# Reading a nanobody interface, mutation by mutation

The target is a DUF7264 domain-containing protein from Nocardioides, possibly a single domain of it: MSCSFSMGIDPEYVDLNLTTGADFTCTGELDQDFPAGSTLSLVFTTESPTSWAATITGPEAVWQVDKAAADTVPDGTGVRLVYVNGSTDQVWAAGKVRRHG

The starting binder is a nanobody: DVQLVESGGGLVQPGGSLRLSCAYSGSVDSINQIDWYRQAPGKERELVAGITMQHYSPADSTNYADSVKGRFTISRDSAKNTVYLQMNSLKPEDTAVYYCNAIIFGKYGTERYWGQGTQVTVSS

Predicted starting complex, target first:
């Protein structure tokens, strides 16, 4: 499962596809390396705060989330892709979880 | 919500080492990231290092300011609710008050919590 995103003025709409019983894996990529100090997280709008941070290497952000954790996120859950670097924080994308199965 | 207490500062000679600790408490499962900042007298607070605190990631991600890369290492011990900053090859330019900062992605946006700071002095 792949995803894409870009730095921009306006956040993109994104459905986050989760398959019941499967790990969530996703690779995003920028045109250039992430600046030092960058983090990128999928943040779910649940009663208890839940987020999945990407592993950043150069221009790539990679998520690998075990199926036991991924299965806990209900269909229709709001999600934001949040970029943080120092005092900067930005929502790069927002949408909902689309669960298959 | 979240409380942070830094410790481990002190006086050290150039080339020496110190380990700072940031003990965090309260809503600890809500913390997304802990960063270390430093502030020298008359200067702005600057980011030193950060560590993501993942509930569902296989490993924590770390990041460093260019000025400390290769000399400082951030890590955590989740059993002790503590983030460490190991500082090696210290230079006079590293003299500052060091603060830890917790980031929570809350309902109303990003929330930040700060500790009181711990003084690090590097002088011959």
């Amino acid at each position: 499962m792949s995803c894409s995103f870009s730095m921009g003025i306006d956040p993109e709409y994104v459905d986050l596809n989760l398959t019941t019983g499967a790990d969530f894996t996703c690779t995003g990529e920028l045109d250039q390396d992430f600046p030092a100090g960058s983090t990128l997280s999928l943040v779910f709008t649940t009663e208890s705060p839940t987020s999945w941070a990407a592993t950043i290497t150069g221009p790539e952000a990679v998520w690998q989330v075990d199926k036991a954790a991924a299965d806990t996120v209900p269909d229709g859950t709001g999600v934001r892709l949040v970029y943080v670097n120092g005092s900067t924080d930005q929502v790069w994308a927002a949408g909902k979880v689309r669960r298959h199965g | 919500d979240v409380q942070l207490v830094e410790s481990g500062g002190g006086l050290v000679q150039p080339g020496g080492s110190l380990r700072l600790s940031c003990a965090y408490s309260g809503s600890v499962d809500s913390i997304n990231q802990i960063d270390w900042y430093r502030q020298a007298p008359g200067k702005e607070r600057e980011l030193v290092a950060g560590i993501t605190m993942q509930h569902y990631s296989p490993a924590d991600s770390t990041n460093y300011a260019d000025s400390v890369k290769g000399r400082f290492t951030i890590s955590r011990d989740s059993a002790k609710n503590t983030v460490y900053l190991q500082m090696n090859s210290l230079k006079p330019e590293d003299t500052a008050v060091y603060y830890c900062n917790a980031i929570i992605f809350g309902k109303y946006g990003t929330e930040r919590y700060w500790g009181q700071g711990t003084q690090v002095t590097v002088s011959s």

The site is mostly a face of target strands, including Thr39, Ser41, Val43, Val82 and Val84, bordered by loops bearing Pro49 and Gly86. The binder meets it with all three CDR loops and some framework. Numbering is sequential along each chain, with no antibody scheme. Every structure and outcome here is computed, and no binding has been measured.

## 1. Ser57→Tyr

Does Ser57→Tyr weaken the predicted interaction? No, it is essentially unaffected. In CDR2, the serine makes no lasting contact, and tyrosine only grazes the target's Gln64, Val65 and Asp66, probably too lightly to matter. We keep serine.

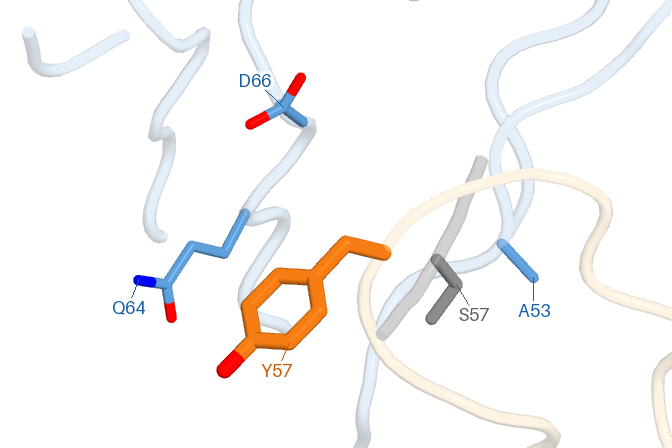
Ser57→Tyr beside target Ala53, Gln64 and Asp66, with the old side chain gray, the new one orange and target residues blue. Only one of the repeated predictions is pictured each time, with dashes for its possible hydrogen bonds; the discussion ignores those that don't recur across predictions.

## 2. Arg112→Gly

Does Arg112→Gly cost us anything in predicted binding? Yes, some is lost. This CDR3 arginine hydrogen-bonds to the target's Gly86 backbone and rests against Ser87. Glycine has no side chain to do either, and the mutant has no reliable pose.

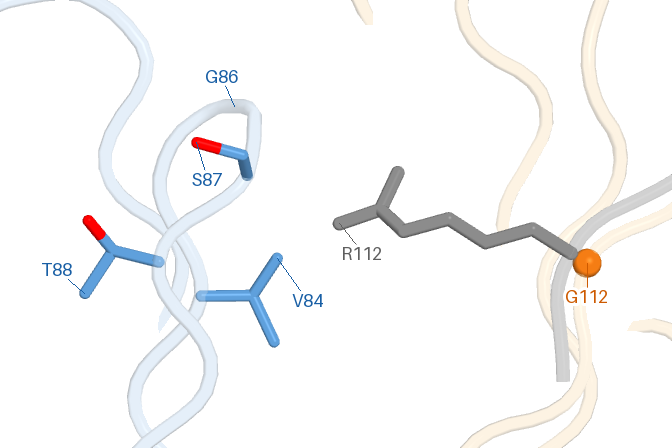
Arg112→Gly with target Val84, Gly86, Ser87 and Thr88.

## 3. Arg112→Asn

Is Arg112→Asn predicted to bind more strongly or more weakly? More weakly. Again the binder cannot be placed with confidence. Asparagine can donate hydrogen bonds, but it is uncharged and may be too short to reach the target's Gly86. Arginine stays.

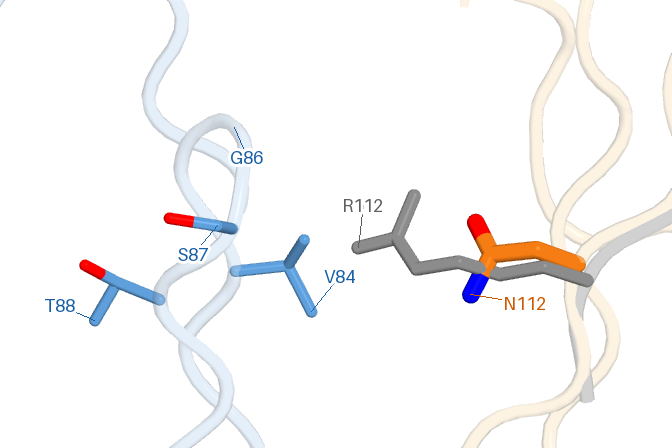
Arg112→Asn with target Val84, Gly86, Ser87 and Thr88.

## 4. Thr52→Ile

If we make Thr52→Ile, does predicted binding suffer? No, it improves. Both CDR2 side chains lie against the target's Thr39 and Ala53, but isoleucine is larger and nonpolar, which plausibly suits their methyl groups. Elsewhere, binder Tyr37 gains a hydrogen bond to the target's Ser87 backbone, and binder Phe105 reaches target Ser51. We carry Ile52 forward.

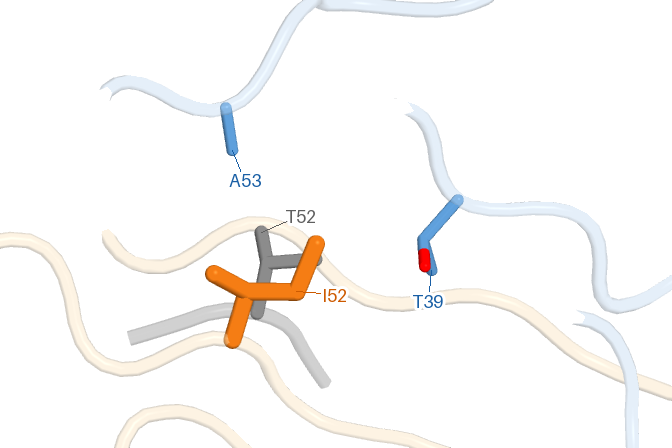
Thr52→Ile with target Thr39 and Ala53.

## 5. Phe105→Leu

Does Phe105→Leu weaken the modelled interaction? No, it is about equal to the best design so far. The CDR3 ring covers the target's Ser41, Val43, Ser51, Val82 and Val84, while leucine holds only Val43. The contacts do not explain why so much can go at no apparent cost. Phenylalanine stays.

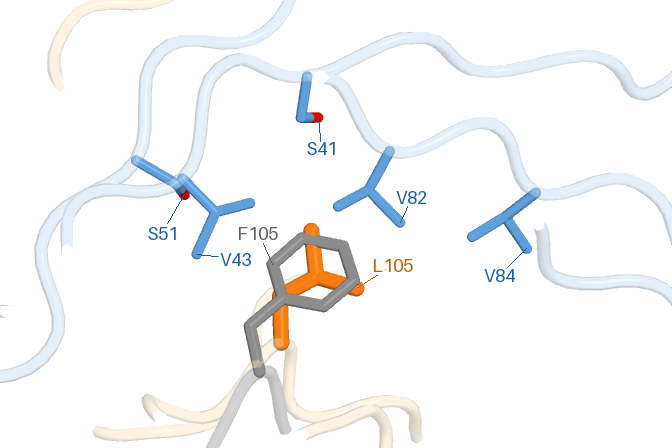
Phe105→Leu with target Ser41, Val43, Ser51, Val82 and Val84.

## 6. Lys107→Tyr

Does Lys107→Tyr cost us any expected binding? Yes, it does. This CDR3 position keeps its backbone hydrogen bond to the target's Arg80, and the ring adds packing on Phe44, Thr45, Gly78, Val79 and Arg80. But binder Gln33 loses its hydrogen bond to target Thr39, and binder Tyr37 lets go of target Gly86. The local gain seems to be paid for elsewhere, so we keep lysine.

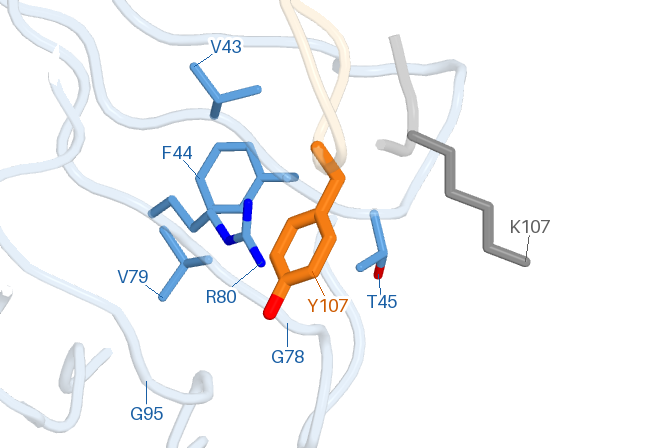
Lys107→Tyr with target Val43, Phe44, Thr45, Gly78, Val79 and Arg80.

## 7. Gly106→Tyr

Which word fits the predicted binding of Gly106→Tyr, stronger or weaker? Stronger. The backbone hydrogen bond from this CDR3 position to the target's Arg80 survives, and tyrosine now lies against target Pro49. Aromatic rings pack well on proline, and replacing glycine may also steady the loop.

Binder Ser30 also meets Pro49, binder Asn32 bonds to target Ser41, and binder Gln54 pairs backbone to backbone with target Ala53. In exchange, the binder's Tyr37, Leu47 and Phe105 give up contacts with the target's Ser87, Gly86 and Ser51, respectively. Tyr106 joins Ile52 in the best design so far.

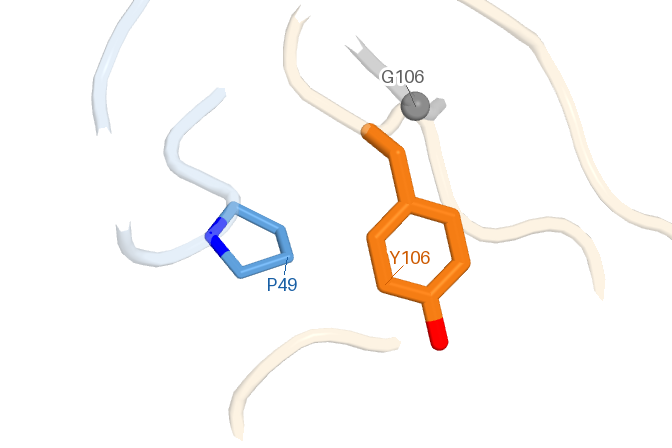
Gly106→Tyr with target Pro49.

## 8. Phe105→Leu alongside Tyr106

If we make Phe105→Leu now, does predicted binding suffer? Yes, badly. Leucine keeps the target's Val43 but leaves Val82 and Val84, and the pairing of binder Gln54 with target Ala53 disappears. The same mutation was neutral before Tyr106, so perhaps the loop now depends more on its ring.

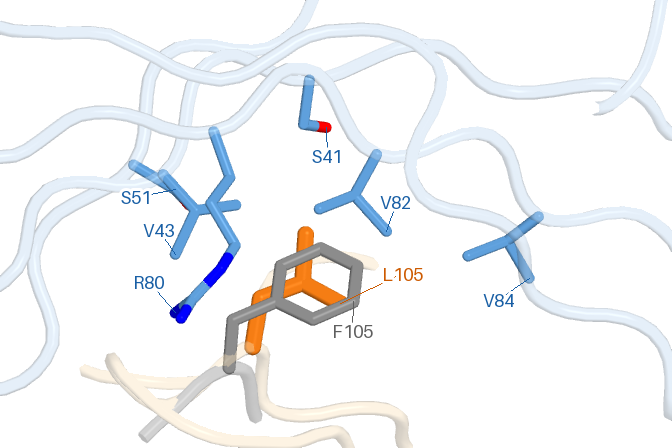
Phe105→Leu with target Ser41, Val43, Ser51, Arg80, Val82 and Val84.

## 9. Phe105→Val

Does Phe105→Val weaken the computed interaction? Yes, greatly, and no trustworthy pose emerges. Valine is hydrophobic too, but probably too short to span the target's Val43, Val82 and Val84 as phenylalanine does.

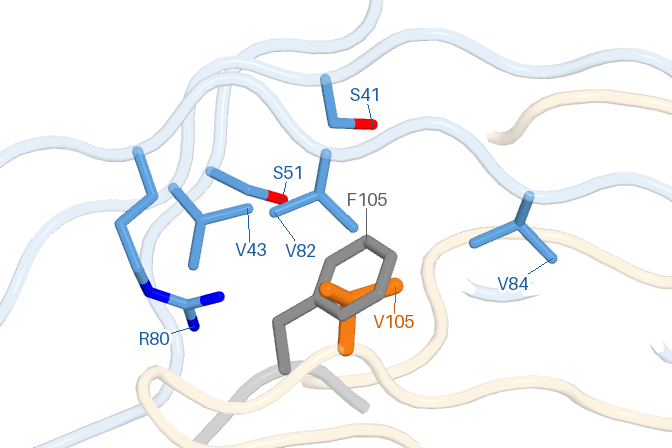
Phe105→Val with target Ser41, Val43, Ser51, Arg80, Val82 and Val84.

## 10. Asn32→Ile

Does Asn32→Ile cost us any predicted binding? Yes, a great deal. The CDR1 asparagine hydrogen-bonds to the target's Ser41 and Ser51. Isoleucine cannot, and settles on target Val43 as the pose shifts. The binder's Asp29, Ile103 and Phe105 find new contacts, while Gln54, Tyr56 and Ile104 lose old ones. The asparagine likely helps hold the binder in register.

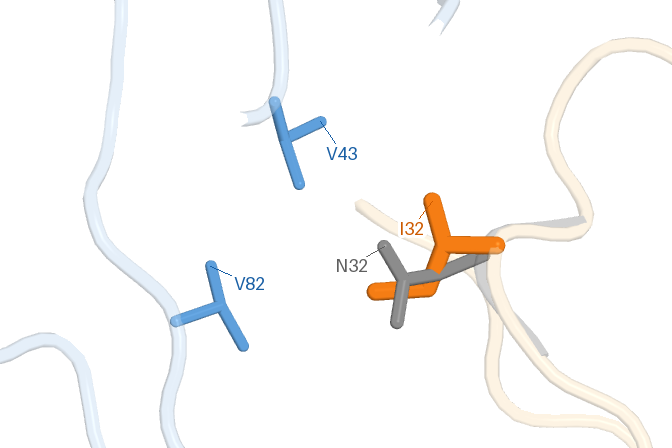
Asn32→Ile with target Val43 and Val82, the old binder laid onto the new pose.

## 11. Tyr56→Gln

Should we expect stronger or weaker binding from Tyr56→Gln? Much weaker. The CDR2 tyrosine packs against the target's Trp52, Val65 and Ala69. Glutamine loses Ala69, and binder Asn32 loses its bond to target Ser41. A flexible amide is probably a poor substitute on this nonpolar patch.

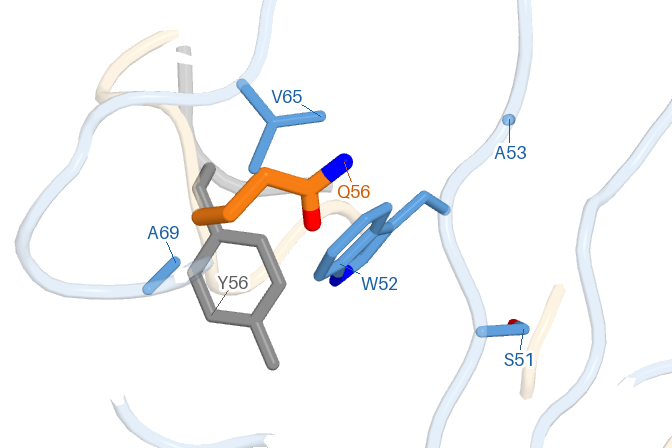
Tyr56→Gln with target Ser51, Trp52, Ala53, Val65 and Ala69, the old binder laid onto the new pose.

## 12. Arg112→Lys

If we make Arg112→Lys, does modelled binding suffer? Yes, severely. Lysine keeps the charge and hydrogen-bonds to the backbone of the target's Gly86 and Ser87. Yet the binder's Ser30, Asn32 and Gln54 lose their contacts with the target's Pro49, Ser41 and Ala53. Since glycine and asparagine also fare worse, arginine's long reach and flat guanidinium group may be what matters.

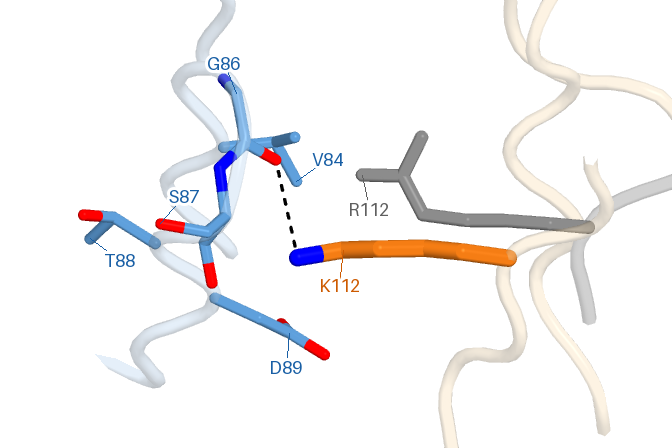
Arg112→Lys with target Val84, Gly86, Ser87, Thr88 and Asp89.

## 13. Phe105→Trp

Does Phe105→Trp weaken the predicted interaction? Yes, sharply, and the binder's placement becomes uncertain. Tryptophan may be too bulky for phenylalanine's seat on the target's valines. With Tyr106 present, both smaller and larger replacements do poorly.

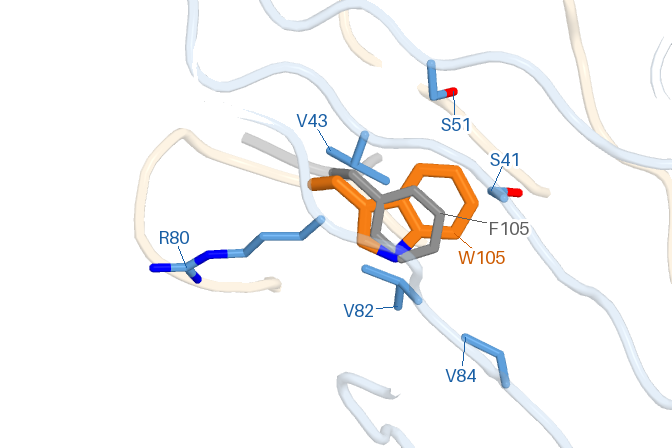
Phe105→Trp with target Ser41, Val43, Ser51, Arg80, Val82 and Val84.

## 14. Ile104→Arg

Does Ile104→Arg cost us any computed binding? Yes, heavily. The CDR3 isoleucine leans on the target's Pro49, whereas arginine finds no stable partner. Binder Phe105 regains target Ser51, but the binder's Ser30, Asn32 and Gln54 all lose contacts. A charged side chain seems ill suited to the nonpolar proline.

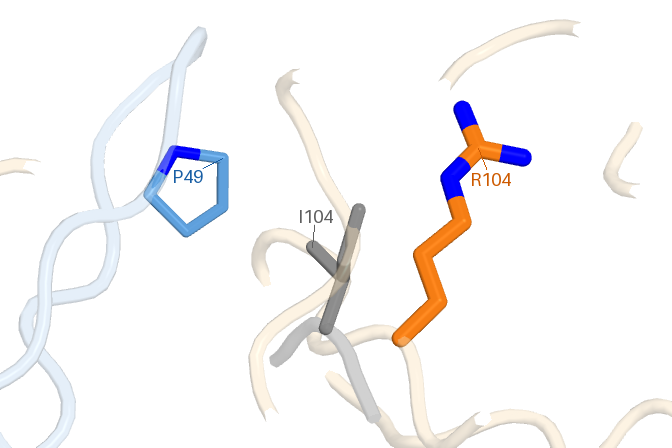
Ile104→Arg with target Pro49.

## 15. Tyr108→Phe

Is the predicted binding of Tyr108→Phe stronger or weaker? Far weaker. Either CDR3 ring packs on the target's Thr45, although the mutant loses the pairing of binder Gln54 with target Ala53. The local contacts do not explain why the hydroxyl matters so much.

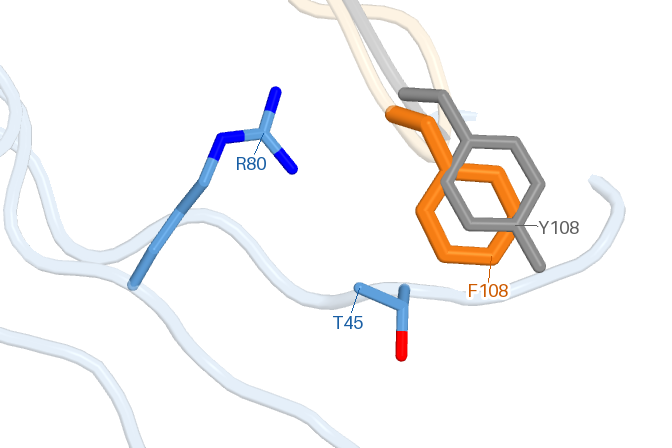
Tyr108→Phe with target Thr45 and Arg80.

## 16. Tyr108→Glu

If we make Tyr108→Glu, does expected binding suffer? Yes, though less than with phenylalanine. Glutamate leaves the target's Thr45 and merely brushes Arg80, forming no salt bridge. Binder Asn32 and Gln54 lose their bonds to target Ser41 and Ala53. Lost ring packing cannot be the whole story, since phenylalanine keeps it and fares worse.

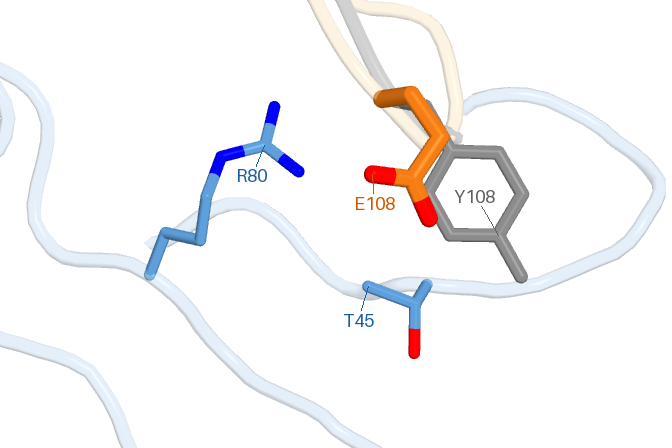
Tyr108→Glu with target Thr45 and Arg80.

## 17. Tyr56→Phe

Does Tyr56→Phe weaken the modelled interaction? Yes, by a wide margin. The ring stays on the target's Trp52 and Ala69 but trades Val65 for Thr50. Binder Gln54 now only packs on target Ala53, without the backbone bond, and binder Asn32 loses target Ser41. Taken with the glutamine mutant, this suggests that ring and hydroxyl together position CDR2.

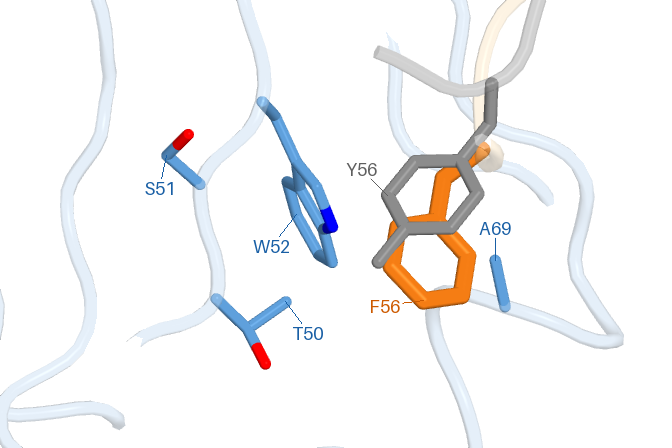
Tyr56→Phe with target Thr50, Ser51, Trp52 and Ala69, the old binder laid onto the new pose.

## 18. Ser30→Ala

Does Ser30→Ala cost us any predicted binding? No, it gains some. Both CDR1 residues touch the target's Pro49, so the contacts alone do not explain the gain. Possibly a methyl group suits proline better than a hydroxyl does. We keep Ala30.

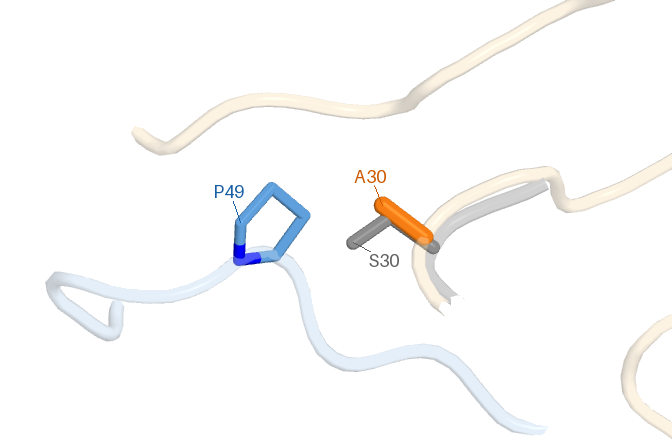
Ser30→Ala with target Pro49.

## What this target wants

The best design overall carries Ser30→Ala, Thr52→Ile and Gly106→Tyr. It is predicted to bind far better than the start, with moderate confidence in its interface.

Its sequence is: DVQLVESGGGLVQPGGSLRLSCAYSGSVDAINQIDWYRQAPGKERELVAGIIMQHYSPADSTNYADSVKGRFTISRDSAKNTVYLQMNSLKPEDTAVYYCNAIIFYKYGTERYWGQGTQVTVSS

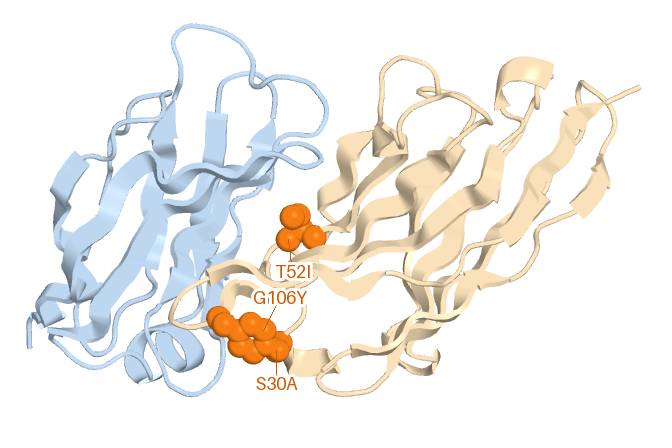
The whole final complex, with the target pale blue, the binder pale orange and the side chains that differ from the start as orange spheres.

The predictions favor nonpolar packing of the right size. That means binder Phe105 across the target's Val43, Val82 and Val84, binder Ile52 on target Thr39 and Ala53, and binder Ala30, Ile104 and Tyr106 around target Pro49. They favor tyrosine, hydroxyl included, at binder position 108 and at position 56, which lies against target Trp52, Val65 and Ala69.

They also favor specific polar partners: binder Asn32 for target Ser41 and Ser51, binder Arg112 for the target's Gly86 backbone, and binder Lys107, which in the final model forms a salt bridge with target Glu47. Weaker mutants often lose the bond from Asn32 to Ser41 or the backbone pairing of binder Gln54 with target Ala53, so both seem worth preserving.

They argue against resizing Phe105 once Tyr106 is present, putting arginine at 104 or isoleucine at 32, and assuming that a conservative swap is safe. Extra local contact, as with tyrosine at 107, is not favored when the rest of the interface loosens.